Designing a nanobody against a DUF2604 domain

The surface this nanobody covered was a patch of beta strands bordered by glycine-rich loops, offering an exposed phenylalanine, several polar side chains and stretches of accessible backbone. It belongs to a DUF2604 domain-containing protein from the Terrabacteria group.

Target sequence: MSNQKETITIVVNGRPVEVDANSNAPLKSLIGRALEESGNAGQPKENWELRDAKGDLLDLDRKISDFGFGVGITLFLNLKAGVGGNS

Starting nanobody: QVQLVESVGGLVQPGDSLRLSCAASGPPYGIYVDAWFRQVPGKEREFVSHITSDDWTFYADSVEGRFTISRDSAKRTVYLQMNTLAPEDTAAYYCAAWEFDERGRGYILVSISWGQGTLVTVSS

Co-folded model of the target and the binder:
């Protein structure tokens, strides 16, 4: 068995970045990479949600290959409501 | 090719409200994420809000609680309701549409369309 690497586009608060995905890793592995690439590394990974273009929340603990994504898909990474310093 | 046209902005006073609209025309795609961005002269364009295909909304910290994004799918129009406007909200506002097709069980971005921009000025 060989690892497959795929590029996934992550839109972080409206800013798209491309992240190389290890298909054998859990989906949450993409969050840290996406935050670094978009300049949002100051917020803990736990404060973010990952959704698809319909808005469906994705299970971060599932293996990327288990989602059945096609090549080049786009996901959305946003801060959870009430996080990010507003009060 | 989807085309986006923003409503006319305006000159308003601090504390006022203003509603922007963004009407889409051209061939429809199945899945859209619609967004608003703004740009102050001399600065990079910054995210304001987006709404996913199933109406999940997200806002930049600076506007959360004051601005509301909404969509009327029958009119193919996206709105930005801006309440409690302050001078720092002065900017050119742009709507955007990210258009997707299904690829496997995910969605692939096929195009990004932008409106022409509309100026909102909040007097100081």
């Amino acid at each position: 068995m060989s690892n497959q690497k795929e590029t996934i586009t992550i839109v972080v608060n409206g800013r798209p970045v491309e992240v190389d995905a290890n298909s054998n890793a859990p989906l949450k592995s993409l969050i840290g990479r996406a935050l670094e690439e978009s300049g949002n590394a100051g917020q803990p990974k736990e404060n973010w949600e990952l959704r698809d273009a319909k808005g469906d929340l994705l299970d971060l603990d599932r293996k990327i290959s288990d989602f059945g994504f096609g090549v080049g898909i786009t996901l959305f990474l946003n801060l959870k409501a009430g996080v990010g310093g507003n009060s | 090719q989807v085309q986006l046209v923003e409503s006319v902005g305006g000159l308003v006073q601090p504390g006022d409200s203003l509603r922007l609209s963004c009407a889409a025309s051209g061939p429809p795609y199945g899945i859209y994420v619609d967004a608003w961005f703004r740009q102050v002269p001399g600065k990079e364009r910054e995210f304001v809000s987006h709404i996913t295909s199933d109406d999940w909304t997200f806002y930049a910290d600076s506007v959360e609680g004051r601005f509301t994004i909404s969509r009327d799918s029958a009119k193919r129009t996206v709105y930005l309701q801006m309440n409690t406007l302050a001078p720092e909200d002065t900017a050119a506002y742009y709507c955007a549409a990210w258009e997707f097709d299904e690829r496997g069980r995910g969605y692939i971005l096929v195009s990004i369309s932008w409106g022409q921009g509309t100026l909102v000025t909040v007097s100081s």

All structures and binding outcomes here were computed, not measured. Numbering runs sequentially along each chain, without an antibody scheme.

At the start, the binder's CDR1 and CDR2 lay against the target's Ala53–Gly55 loop and nearby Phe76. CDR3 also reached the target's Gly68–Ile73 loop, while framework residues covered target Asn13 and Gly14. Each trial made substitutions in the running best, initially this starting design.

Trial 1. R103L, R105K and Y107L, all in CDR3, were predicted to destabilize binding. The binder's Arg103 had hydrogen-bonded to the backbone of target Gly70 and Val71, whereas leucine made no lasting contact. Binder positions 105 and 107 lost their backbone bonds to target Gly68 and Thr74. A new salt bridge from binder Glu102 to target Lys54 apparently did not make up for this.

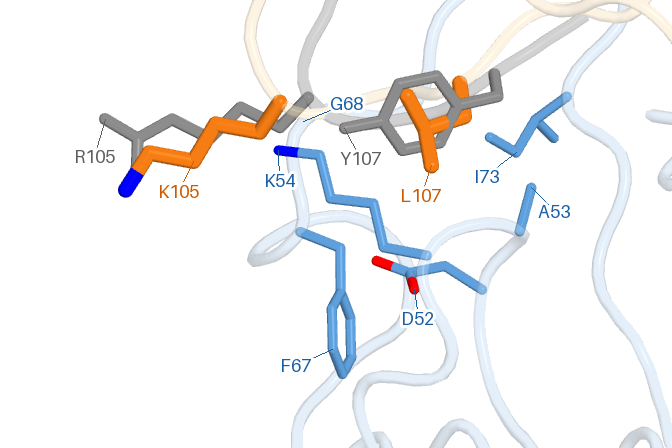
Y107L and R105K near target Asp52–Lys54, Phe67 and Gly68, with old side chains in gray, new ones in orange and target residues in blue. In every panel, a dashed line is a polar contact in that particular model; the discussion ignores those that don't recur across predictions.

Trial 2. The T52W variant was predicted to bind more tightly than the running best. In CDR2, threonine had touched target Gly55 and hydrogen-bonded to the Lys54 backbone. Tryptophan bonded to the target's Asp52 backbone instead and spread across Ala53, Lys54, Gly55 and Phe76. Its broad ring probably suited this loop's small residues, outweighing a backbone bond lost by binder Ser53. T52W was carried forward.

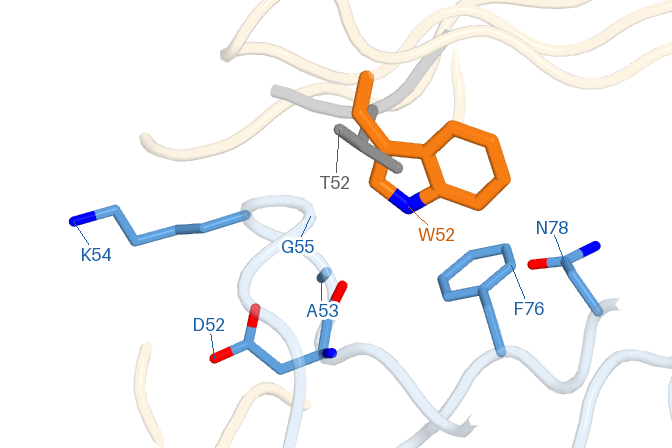
T52W beside target Asp52–Gly55 and Phe76.

Trial 3. Modeling W52I and W56Y in CDR2 with I108E in CDR3 suggested severely impaired binding. The old binder residues had covered the target's Asp52–Gly55 loop, Arg51 and Asn78, and Gly72, respectively. The variant could not be placed reliably on the target, so there were no new contacts to explain the result.

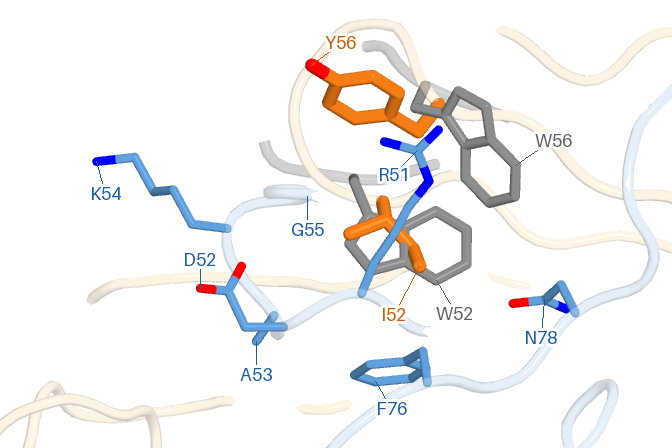
W52I and W56Y with target Arg51–Gly55, Phe76 and Asn78.

Trial 4. For F58Y in CDR2 and R105N in CDR3, the predicted verdict was stabilizing. Phenylalanine had rested against target Asn13 and Asn78, and tyrosine added hydrogen bonds to Asn13 and the Leu79 backbone. The binder's Asn105 kept the backbone bond to target Gly68 and gained one to the Phe67 backbone. Either polar addition could have helped, and both were kept.

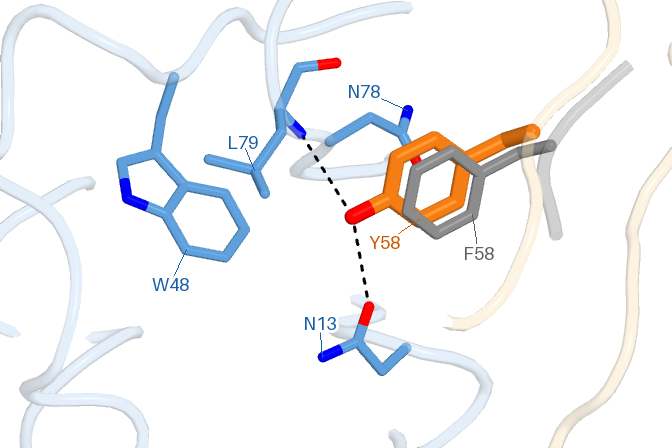
F58Y among target Asn13, Trp48, Asn78 and Leu79.

Trial 5. The variant with V33H, D54Q and N105M, one in each CDR, was expected to bind far less tightly. Histidine and glutamine formed hydrogen bonds to the backbone of target Ala53 and Lys54, but methionine lost the bond to Phe67. The binder's Trp52 also slipped off target Ala53 and Lys54, and its Tyr58 lost the bond to Asn13. The new bonds may have come at the expense of a better fit.

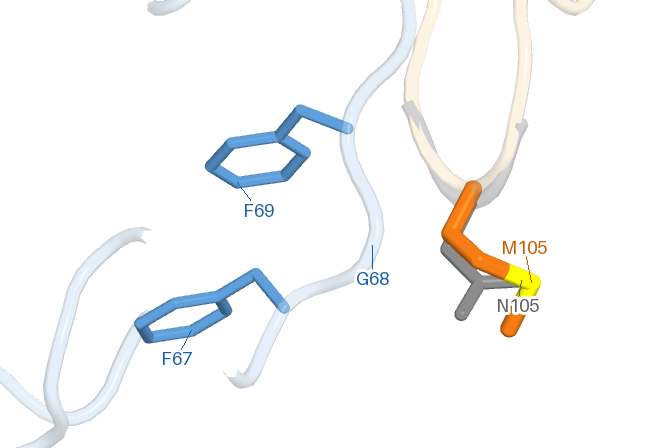
N105M beside target Phe67, Gly68 and Phe69.

Trial 6. R103N appeared in the model to leave binding unaffected. Asparagine gave up arginine's contact with target Ile73 but retained the hydrogen bonds to the Gly70 and Val71 backbone. Length and positive charge therefore seemed dispensable at this CDR3 position. The running best stayed as it was.

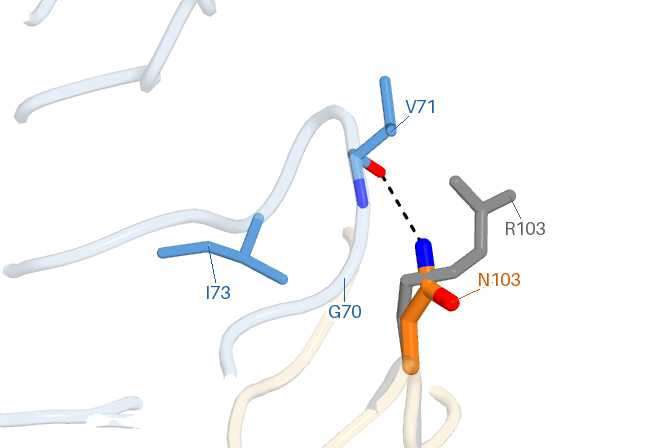
R103N beside target Gly70, Val71 and Ile73.

Trial 7. P28T and Y58F together were predicted to be neutral for binding. Binder position 28, in CDR1, had no persistent target contact with either residue. Phe58 still touched target Asn78 but lacked the hydrogen bonds to Asn13 and Leu79, suggesting that they had contributed less than the structure implied. Neither substitution was kept.

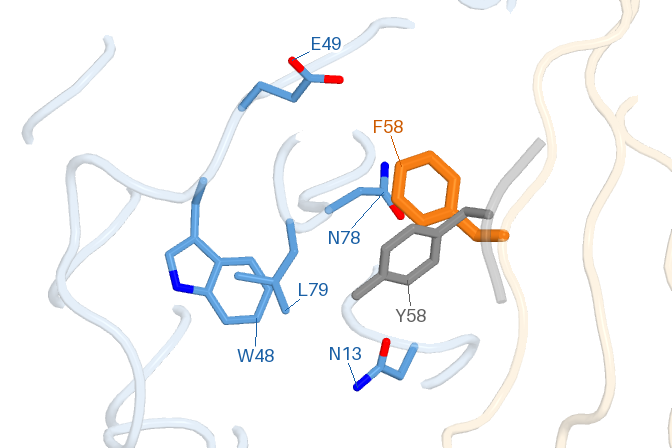
Y58F among target Asn13, Trp48, Glu49, Asn78 and Leu79.

Trial 8. The W56Y, D101E and R103N variant was computed to bind more tightly than the running best. Like tryptophan, the binder's Tyr56 lay against target Arg51, but it also hydrogen-bonded to Asn78, and binder His50 gained contact with target Phe76. CDR3 position 101 stayed clear of the target and R103N alone had been neutral, making tyrosine the likeliest contributor, though it was not isolated. All three were carried forward.

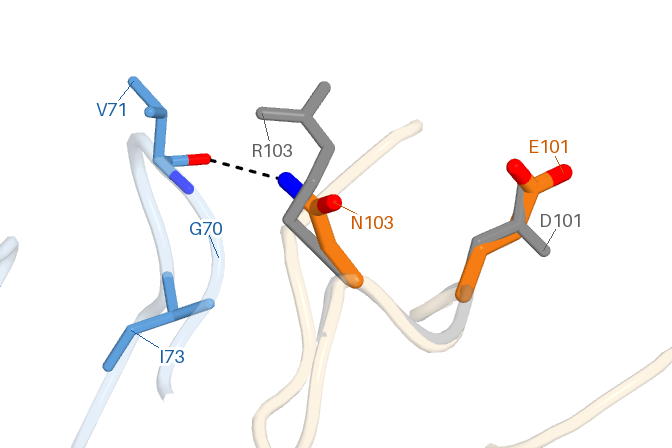
R103N and D101E with target Gly70, Val71 and Ile73.

Trial 9. Modeled together, F100L and Y107F in CDR3 appeared to impair binding greatly. The binder's Phe107 preserved tyrosine's contacts with target Asp52–Lys54 and Thr74. Leu100 still touched target Ala53 and Thr74 but no longer reached Phe76, and binder Tyr56 lost its bond to Asn78. The missing contact between aromatic rings was a plausible cause.

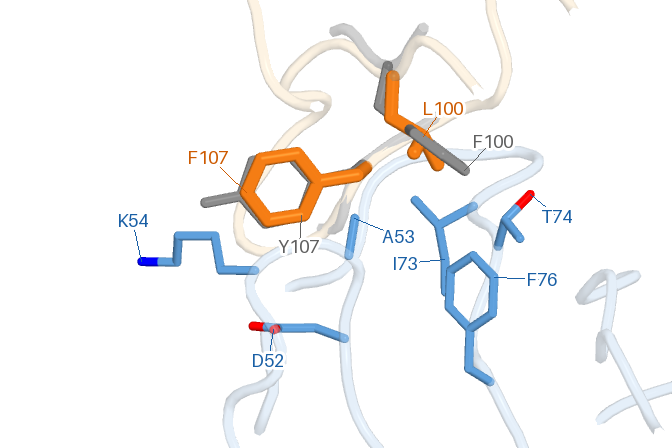
Y107F and F100L near target Asp52–Lys54, Thr74 and Phe76.

Trial 10. The predicted effect of Y56L was destabilizing. Leucine remained against target Arg51 but had no hydroxyl to offer Asn78. This lone substitution supported the idea that the site favors a ring with a polar tip over a purely hydrophobic side chain.

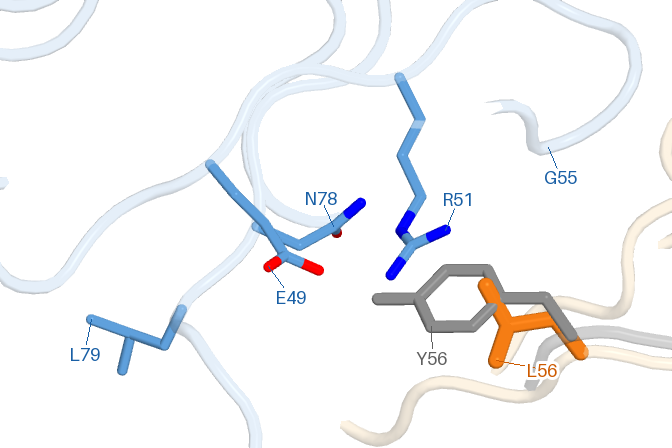
Y56L among target Glu49, Arg51, Gly55 and Asn78.

Trial 11. The V33Y, Y56D and N103S variant was predicted to bind much less tightly. The binder's Asp56 formed a salt bridge with target Arg51 but lost the bond to Asn78. Tyr33 kept valine's contact with target Phe76 but not Ala53, while Ser103 retained the bonds to Gly70 and Val71. Pairing opposite charges was apparently not enough to rescue this combination.

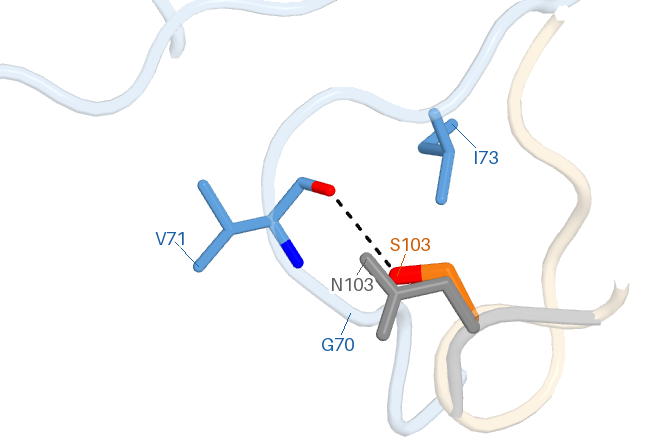
N103S beside target Gly70, Val71 and Ile73.

Trial 12. When N103Q was modeled, binding appeared essentially unchanged. The longer glutamine reached target Ile73 and lost the hydrogen bond to Val71, while the backbone bond to Gly70 persisted. Binder position 103 again seemed tolerant of different polar side chains, and asparagine stayed.

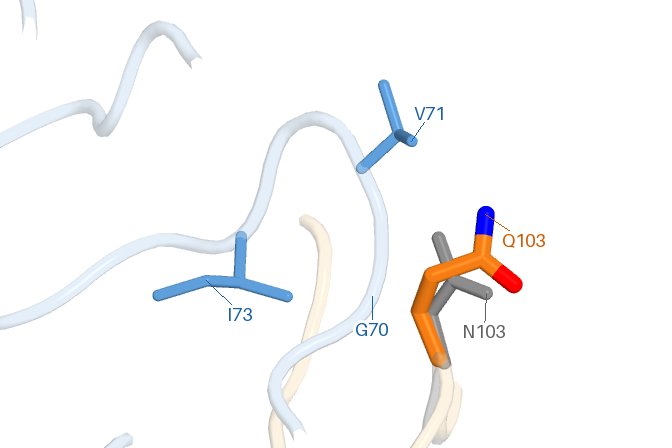
N103Q beside target Gly70, Val71 and Ile73.

Trial 13. G104A with G106N was predicted to be strongly destabilizing. Both CDR3 glycines had only grazed the target. Ala104 made no lasting contact, while Asn106 met target Phe69 and Ile73 and bonded to the Gly68 backbone. Elsewhere, binder His50 and Tyr56 let go of target Phe76 and Asn78. The glycines may have allowed a loop shape that other residues adopt less easily.

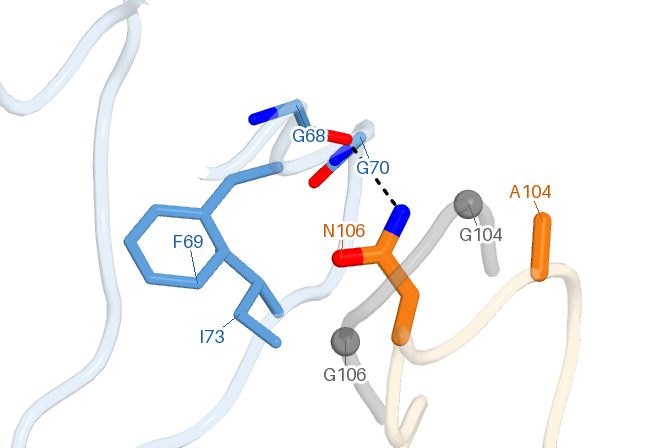
G106N and G104A beside target Gly68–Gly70 and Ile73.

Trial 14. The H50N and G106D variant was expected to bind far less tightly than the running best. In CDR2, asparagine only brushed target Phe76, where histidine had made firm contact. The binder's Asp106 reached target Phe69, Ile73 and the Gly70 backbone, but its Asn103 lost the backbone bond to Gly70. Losing the ring or disturbing the loop could each have been responsible.

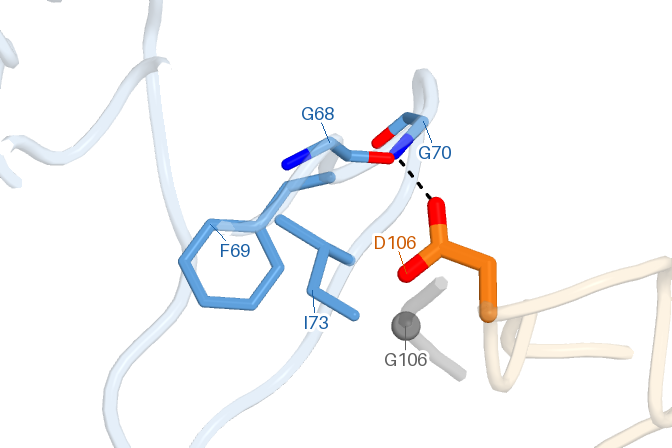
G106D beside target Gly68–Gly70 and Ile73.

Trial 15. In the model, Y56I, Y107F and I108F appeared to weaken binding sharply. Isoleucine stayed against target Arg51 without bonding to Asn78, while both new phenylalanines kept their predecessors' contacts, including binder position 108 with target Gly72. Replacing Tyr56 probably contributed, but the contacts did not explain the size of the drop.

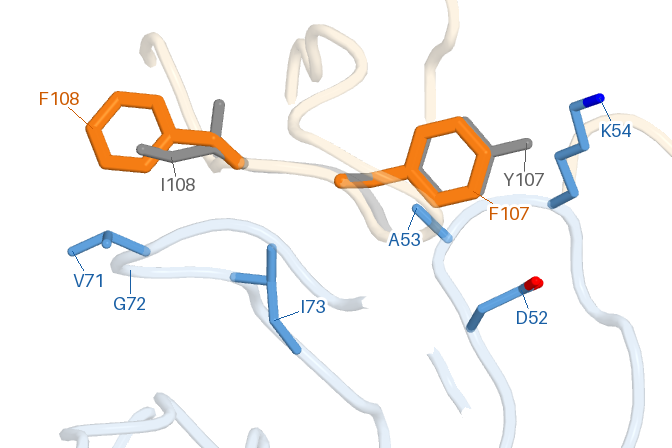
Y107F and I108F near target Asp52–Lys54 and Val71–Ile73.

Trial 16. F100L alone was predicted to be strongly destabilizing. Leucine again touched target Ala53 and Thr74 but missed Phe76, and binder His50 and Tyr56 lost their contacts with target Phe76 and Asn78. Binder Trp98 moved against Phe76 without making up the loss. This substitution could by itself account for trial 9, and its ring probably helped seat the neighboring residues.

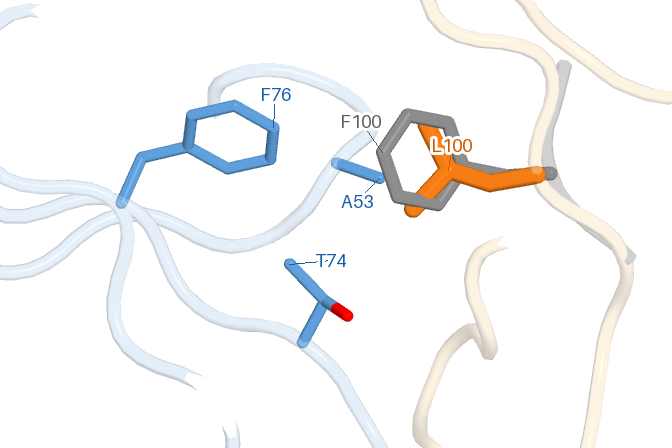
F100L beside target Ala53, Thr74 and Phe76.

Trial 17. The N105R and L109K variant was computed to bind much less tightly. The binder's Arg105 kept the backbone bond to target Gly68, lost the bond to Phe67 and came near the like-charged Arg62. Lys109 in CDR3 only skimmed target Thr74, as leucine had. Charge repulsion may have contributed, although the two substitutions were not separated.

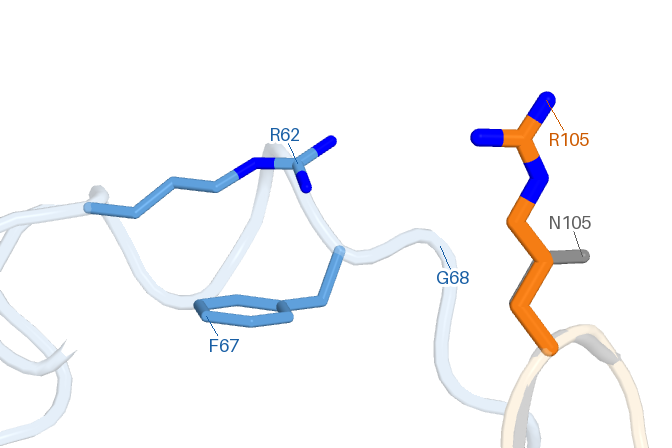
N105R near target Arg62, Phe67 and Gly68.

Trial 18. Modeling F100G with G104N pointed to greatly impaired binding. Glycine lost all the phenylalanine's contacts with target Ala53, Thr74 and Phe76, and the binder's Asn104 found no stable partner. The nanobody shifted on the target, consistent with Phe100 serving as an anchor, though replacing Gly104 may also have mattered.

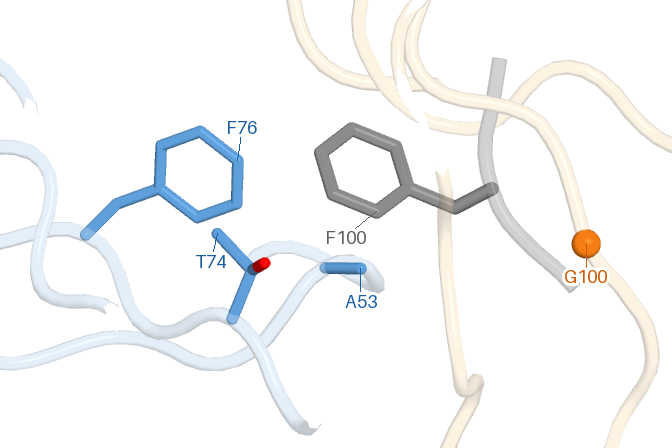
F100G with target Ala53, Thr74 and Phe76.

Trial 19. For Y56S, N105P and I108E, the predicted verdict was strongly destabilizing. Serine hydrogen-bonded to target Arg51 instead of Asn78, and glutamate only grazed Gly72, where isoleucine had rested. Proline, which has no backbone NH to donate, touched target Gly68 and Phe69 but lost the bonds to Phe67 and Gly68. Any of these losses could have contributed.

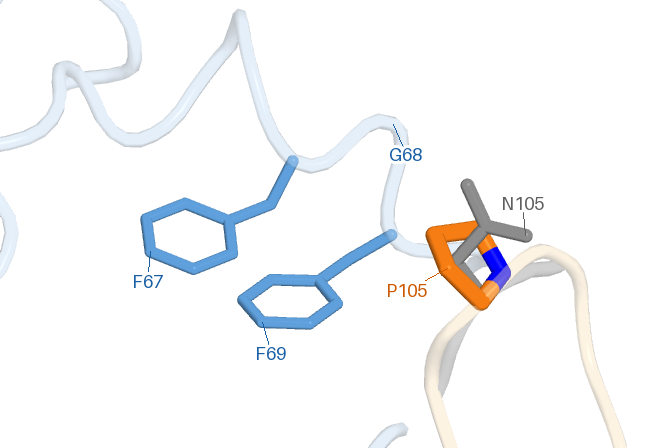
N105P beside target Phe67, Gly68 and Phe69.

The overall best was the design from trial 8, carrying T52W, W56Y, F58Y, D101E, R103N and R105N. Its interface was modeled with confidence, and it was predicted to bind far better than the starting nanobody.

Final nanobody: QVQLVESVGGLVQPGDSLRLSCAASGPPYGIYVDAWFRQVPGKEREFVSHIWSDDYTYYADSVEGRFTISRDSAKRTVYLQMNTLAPEDTAAYYCAAWEFEENGNGYILVSISWGQGTLVTVSS

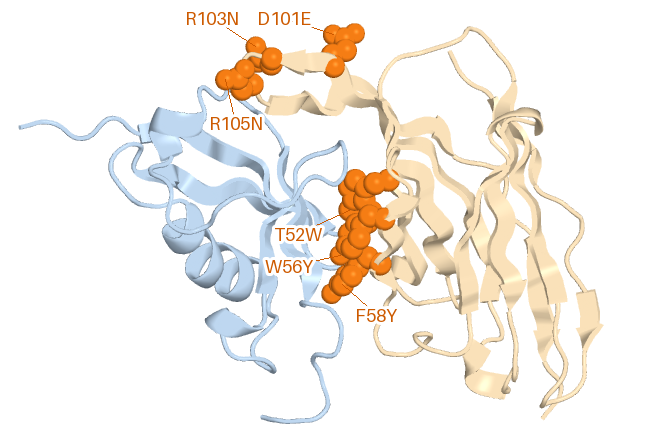
The final complex, with the target in pale blue, the binder in pale orange and side chains that differ from the start as orange spheres.

For this target, the predictions favored aromatic side chains around its Phe76 and the adjacent Asp52–Gly55 loop. The clearest cases were the binder's Trp52, which outperformed threonine, and Phe100, for which leucine was a poor replacement. At binder position 56 they favored tyrosine, able to lie against target Arg51 while hydrogen-bonding to Asn78. Position 58 appeared to accept either tyrosine or phenylalanine.

Along the target's Phe67–Ile73 stretch, the predictions favored hydrogen bonds to the backbone. Binder position 103 accepted arginine, asparagine or glutamine, and asparagine seemed to suit position 105. They argued against shrinking the rings at 52, 56 and 100 or, on the weaker evidence of combined substitutions, replacing Gly104 and Gly106, enlarging Val33 or placing a charge at 108. New hydrogen bonds and salt bridges offered little predicted benefit when existing contacts were lost along the way.